# Designing a minibinder for a bacterial DUF5615 domain-containing protein

Target sequence: MTLWIDNQLPPALAAWMRATFSIECLPIRDLNLQRASDSEIFSAARSASVVVMTKDADFVELLEKHGVPPRVVLVTCGNTSNARLRRLVRVAWPAVLTMLERGEALVELGARDSRRLKVLPCSLENFWSRRSDLNR

Starting binder: QRYRMERTIYNRKRGELITLRTTSKNASLRSEVFRIFLKAVRDDLADDDDDDDDDARLIIAPPTITPAPAQ

All structures and binding outcomes here are computed predictions, not measurements.

## Round 1: isoleucine 18 to valine, arginine 42 to asparagine, aspartate 44 to histidine

Binder Ile18 and Asp44 touch target Leu88 and Val91 respectively, while Arg42 grazes target Arg131. If these mutations were made, would predicted binding suffer?

Yes, severely, and no reliable pose emerges. Poorer packing may contribute, but no single mutation can be blamed.

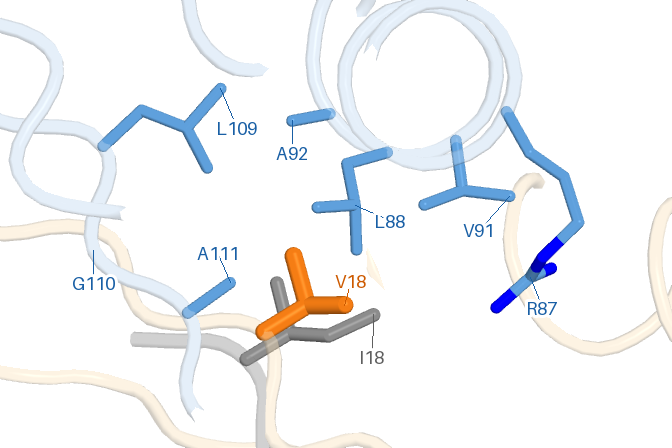
Isoleucine 18 (gray) to valine (orange), overlaid on the earlier pose near target Leu88 and Val91 (blue). Dashes in these pictures mark polar contacts in a single prediction; the description keeps to bonds found in a majority of the models.

## Round 2: glutamate 32 to serine, isoleucine 36 to glutamine, alanine 61 to serine

Binder Glu32 forms a salt bridge with target Arg102, Ile36 covers target Pro94, Ala95 and Thr98, and Ala61 meets target Leu124. Is predicted binding gained or reduced?

Reduced, with the pose uncertain. Removing a charge pair and making a hydrophobic contact polar could both hurt.

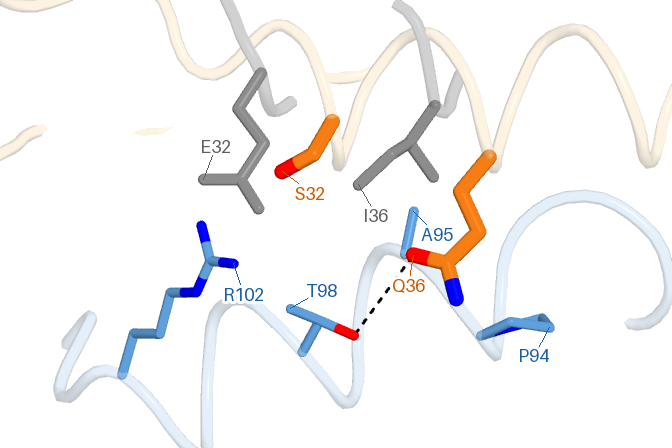
Isoleucine 36 to glutamine and glutamate 32 to serine, near target Ala95 and Arg102.

## Round 3: aspartate 44 to glutamine

Binder Asp44 rests against target Val91. How would this mutation change modelled engagement?

It weakens engagement, leaving no dependable pose. Aspartate's charge or shorter reach may matter.

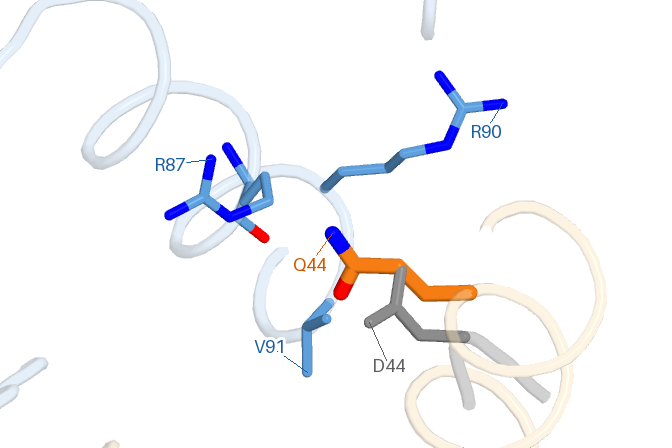
Aspartate 44 to glutamine, near target Arg87, Arg90 and Val91.

## Round 4: threonine 19 to alanine, glutamate 32 to aspartate, aspartate 55 to valine, proline 62 to threonine

Binder Thr19 shares a backbone hydrogen bond with target Gly110. Binder Glu32 and Asp55 pair with target Arg102 and Arg131 respectively; Pro62 lacks steady target contact. Is this variant predicted to be a poorer binder than the best design so far?

Yes, poorer, and its placement is unresolved. Disturbed salt bridges or alanine's weaker preference for strands might be responsible.

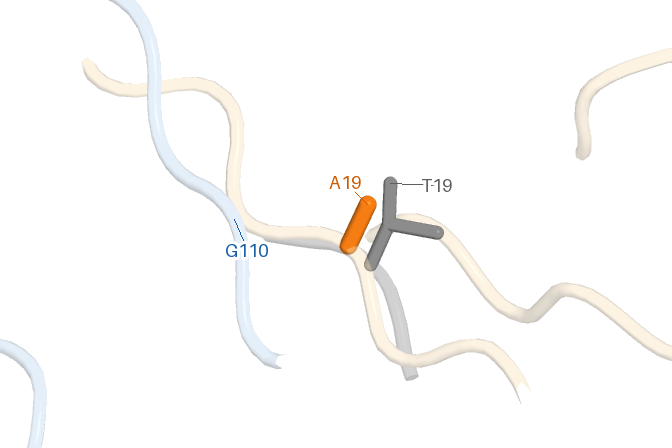
Threonine 19 to alanine, beside target Gly110.

## Round 5: aspartate 44 to serine

Binder Asp44 touches target Val91. Is predicted binding impaired by a smaller residue here?

Yes, impaired, with no trustworthy pose. Both larger and smaller neutral replacements lose, suggesting that negative charge helps, perhaps by attracting nearby target arginines.

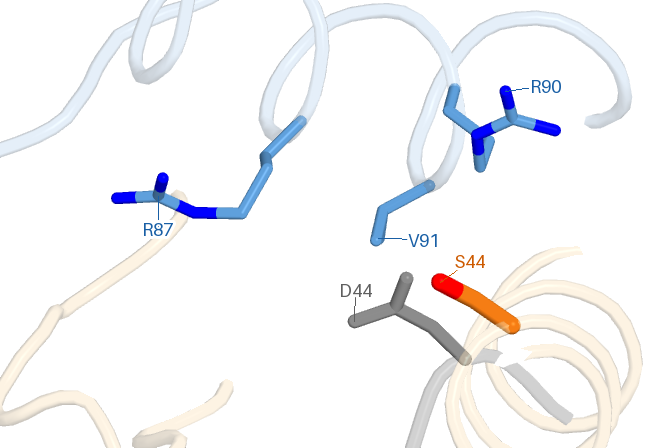
Aspartate 44 to serine, near target Arg87, Arg90 and Val91.

## Round 6: asparagine 11 to serine, glutamate 16 to aspartate, isoleucine 60 to arginine

Binder Glu16 pairs with target Arg84, Ile60 touches target Phe127, and Asn11 has no steady partner. Would predicted binding suffer with these mutations?

No, it would hold roughly steady, and the starting design stays. In a shifted pose, binder Asp16 bridges target Arg84 and Arg87, while Arg60 only brushes the target. Gains and losses may cancel.

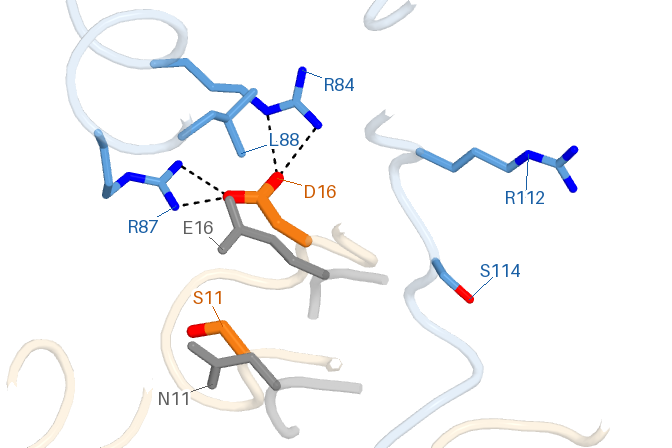
Glutamate 16 to aspartate and asparagine 11 to serine, with target Arg84 and Arg87.

## Round 7: isoleucine 18 to aspartate, arginine 21 to histidine, leucine 29 to phenylalanine

Binder Ile18 and Leu29 touch target Leu88 and Arg102 respectively; Arg21 holds target Glu108 by backbone bond and salt bridge. Is modelled binding gained or reduced?

Greatly reduced, and no pose is credible. Putting charge against a leucine and sacrificing a salt bridge are plausible costs.

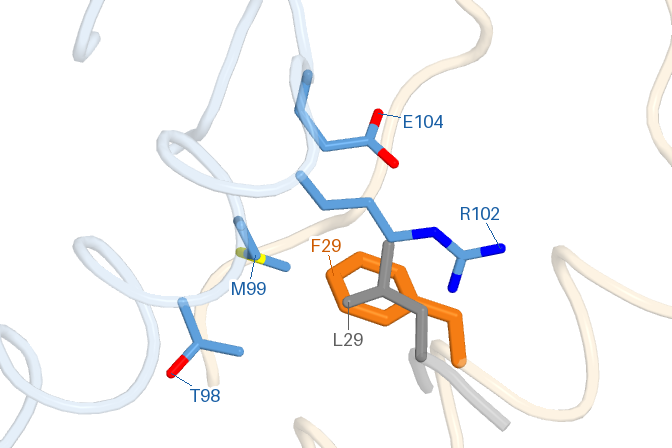
Leucine 29 to phenylalanine, near target Arg102 and Glu104.

## Round 8: arginine 7 to isoleucine

Arg7, in the binder's first strand, makes no lasting target contact. How would this mutation change predicted engagement?

It strengthens engagement greatly and is kept. Ile7 also lacks steady target contact, but binder Phe37 gains target Ala95, while binder Tyr3 releases target Leu106 and Glu108. These contacts hardly explain the gain; isoleucine, which favors strands, may stabilize the binder's fold.

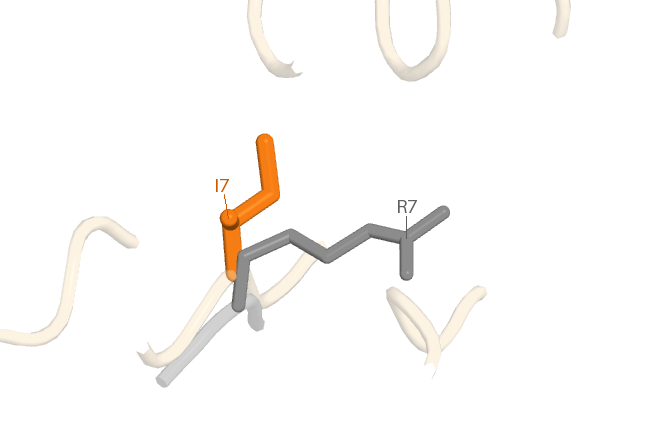
Arginine 7 to isoleucine, with no target residue close enough to draw.

## Round 9: leucine 17 to methionine, threonine 23 to isoleucine, alanine 68 to valine

Binder Leu17 pairs backbones with target Arg112 and touches target Ser114 and Leu124. Binder Thr23 grazes target Glu104; Ala68 has no steady partner. Is this variant predicted to bind more poorly than the best design so far?

No, it binds better in the model, and all three mutations are kept. Met17 retains the backbone bond and lies against target Arg112, while Ile23 reaches target Trp128. Either new contact could help.

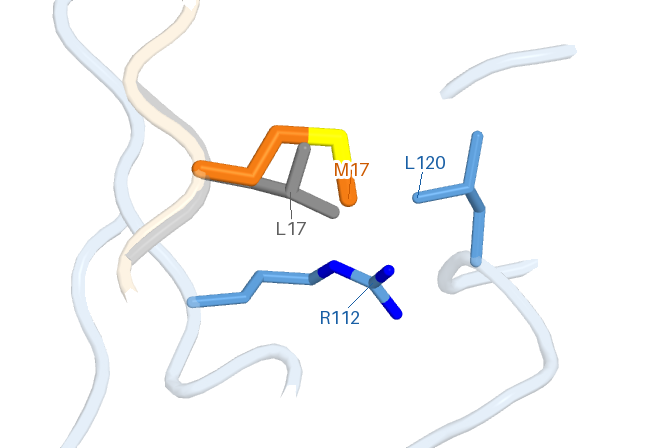
Leucine 17 to methionine, overlaid on the new pose near target Arg112 and Leu120.

## Round 10: arginine 4 to glycine, asparagine 11 to aspartate, aspartate 47 to alanine, aspartate 50 to glycine

Of these binder residues, only Arg4 consistently touches the target, at Phe127. Is predicted binding impaired?

Not at all; it is enhanced, and all four carry forward. None makes steady contact, but the pose shifts: binder Arg2 regains its salt bridge to target Glu64, and binder Tyr3 rejoins target Leu106 and Glu108. The benefit seems indirect.

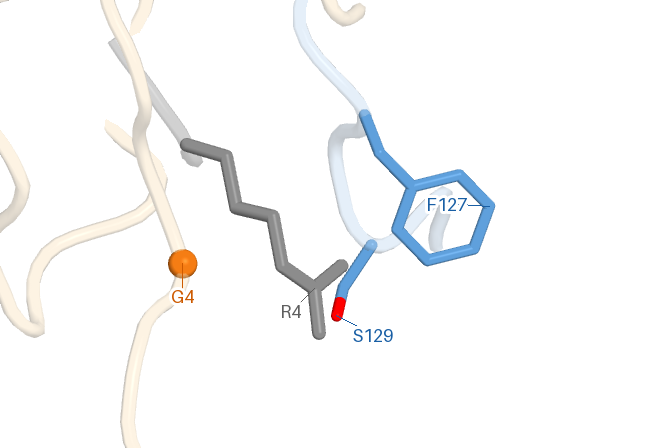
Arginine 4 to glycine, near target Phe127 and Ser129.

## Round 11: arginine 21 to glutamine, valine 33 to isoleucine, alanine 40 to arginine, glutamine 71 to histidine

Binder Arg21, Val33 and Ala40 contact target Glu108, Met99 and Val91 respectively; Gln71 lacks steady target contact. If these mutations were made, would modelled binding suffer?

Yes, badly. Gln21 keeps its backbone bond but loses the salt bridge. Ile33 and Arg40 find new contacts, yet the binder shifts and its Arg2 and Tyr3 lose bonds. Lost charge pairing or crowding may be responsible.

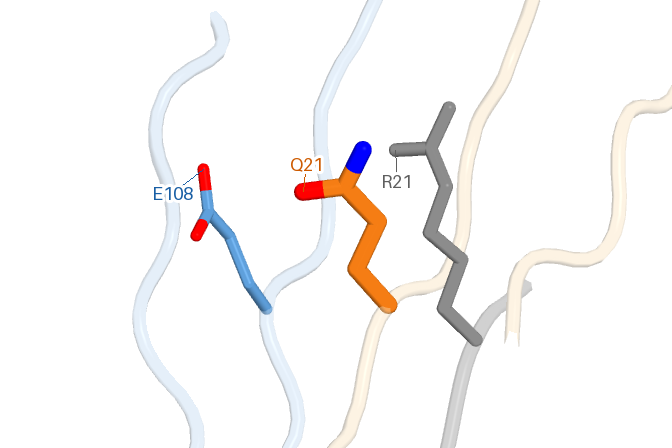
Arginine 21 to glutamine, beside target Glu108.

## Round 12: arginine 2 to leucine, isoleucine 7 to tyrosine, methionine 17 to leucine, arginine 30 to threonine

Binder Arg2 contacts target Val60, Glu64 and Leu106, and Met17 lies against target Arg112; Ile7 and Arg30 lack steady target partners. Is predicted binding gained or reduced?

Reduced. Binder Leu2 and Tyr3 disengage, Leu17 keeps only its backbone bond, and Tyr7 skims target Met99. The loosened N-terminus may contribute.

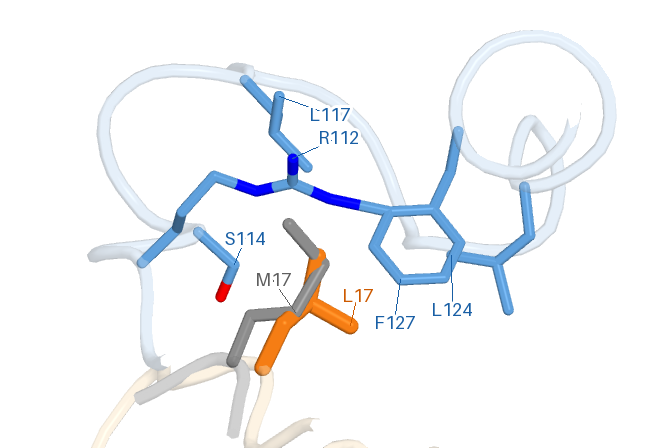
Methionine 17 to leucine, near target Arg112 and Ser114.

## Round 13: leucine 20 to alanine, isoleucine 23 to leucine, alanine 70 to valine

Binder Leu20 nestles against target Met99 and Leu109, Ile23 now contacts target Glu104 and Leu106, and Ala70 has no steady partner. How would these mutations change computed engagement?

They weaken it sharply. Ala20 scarcely reaches the target and Leu23 loses contact. Alanine probably leaves a hydrophobic gap, though its effect is not isolated.

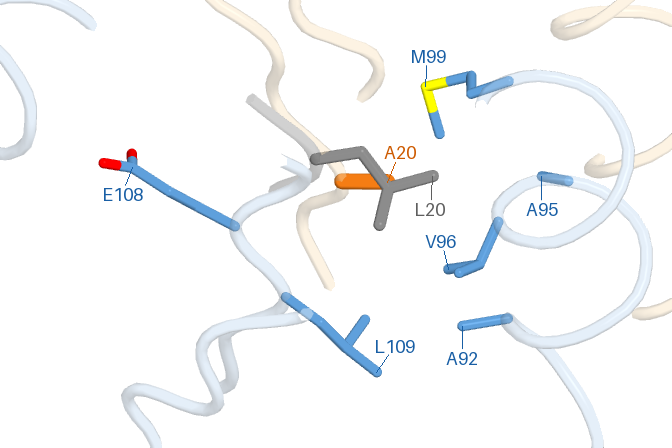
Leucine 20 to alanine, near target Met99 and Leu109.

## Round 14: glycine 4 to serine, leucine 20 to phenylalanine, phenylalanine 37 to threonine, alanine 70 to glycine

Binder Leu20 touches target Met99 and Leu109, and Phe37 covers target Val91, Ala92 and Ala95; the other two lack steady contacts. Is this variant expected to bind more poorly than the best design so far?

Yes, far more poorly. Phe20 adds target Ala92, Ala95 and Val96, but Thr37 only grazes target Ala95 and the pose shifts. Crowding at binder position 20 or lost packing at 37 could explain it.

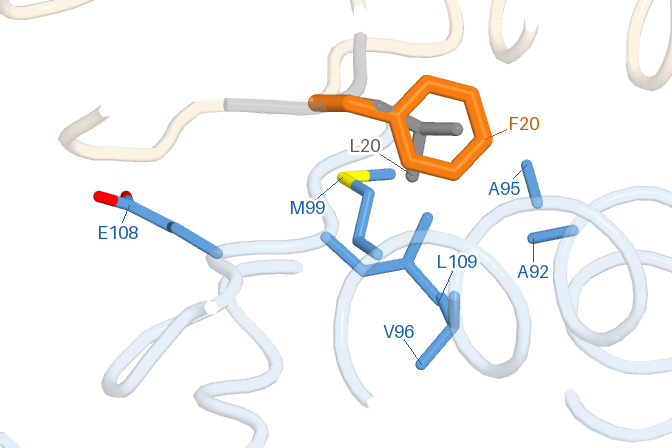
Leucine 20 to phenylalanine, near target Ala92, Val96 and Met99.

## Round 15: methionine 17 to leucine, serine 31 to aspartate, isoleucine 60 to alanine

Of these binder residues, only Met17 steadily contacts the target, at Arg112. Is predicted binding impaired?

Yes, impaired. Leu17 keeps the backbone bond, but its side chain moves to target Leu117. Binder Arg2 and Tyr3 lose bonds as the pose shifts, a possible cause.

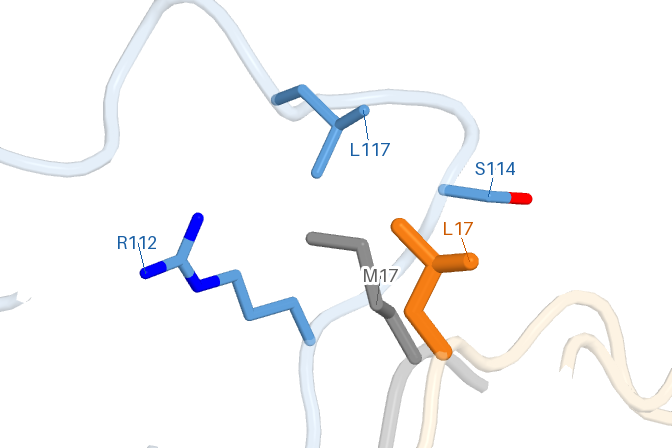
Methionine 17 to leucine, overlaid on the new pose near target Arg112 and Leu117.

## Round 16: methionine 17 to leucine, lysine 25 to arginine, aspartate 54 to alanine

Binder Met17 rests on target Arg112, while Lys25 and Asp54, in binder loops, lack steady partners. Would predicted binding suffer with these mutations?

Yes, greatly. Leu17 settles against target Ser114, Arg25 brushes target Asn135, and binder Arg2 and Tyr3 again lose bonds. The contacts do not explain why this loss exceeds the previous one.

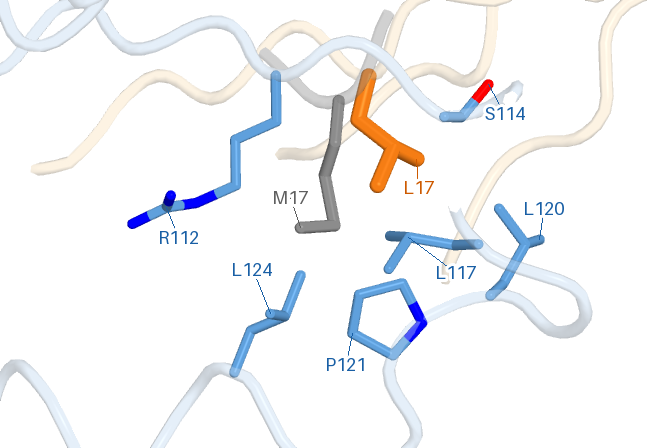
Methionine 17 to leucine, near target Arg112, Ser114 and Leu117.

## What this target wants

The best design carries the mutations of rounds 8, 9 and 10 and is predicted to bind far better than the start.

Final binder: QRYGMEITIYDRKRGEMITLRTISKNASLRSEVFRIFLKAVRDDLAADDGDDDDDARLIIAPPTITPVPAQ

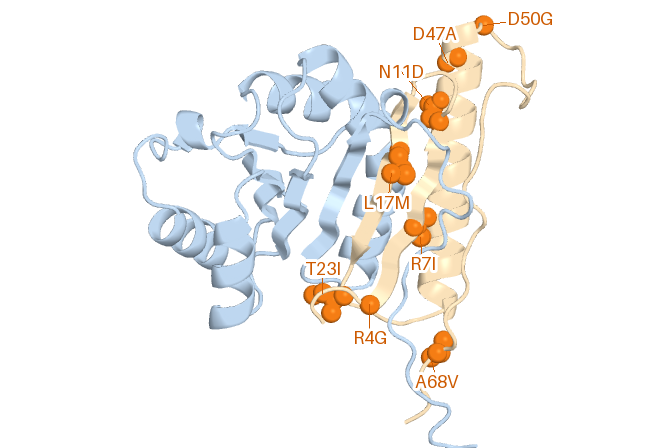
The final complex, with the target pale blue, the binder pale orange and mutated side chains as orange spheres.

The predictions favor a binder strand whose residues 15, 17, 19 and 21 pair backbones with target Ser114, Arg112, Gly110 and Glu108. Hydrophobic binder residues Ile18, Leu20, Val33, Ile36, Phe37 and Ala40 cover the target surface from Leu88 to Met99. Around them, binder Glu16, Glu32, Arg21 and Arg2 meet opposite charges on target Arg84, Arg102, Glu108 and Glu64.

Single mutations support isoleucine over arginine at binder position 7, and aspartate over glutamine or serine at 44. Methionine seems preferable to leucine at 17, though it never changes alone. More tentatively, the combined mutations argue against shrinking or charging binder Ile18, resizing Leu20, making the helix's hydrophobic face polar, or removing the salt bridges at 21 and 32.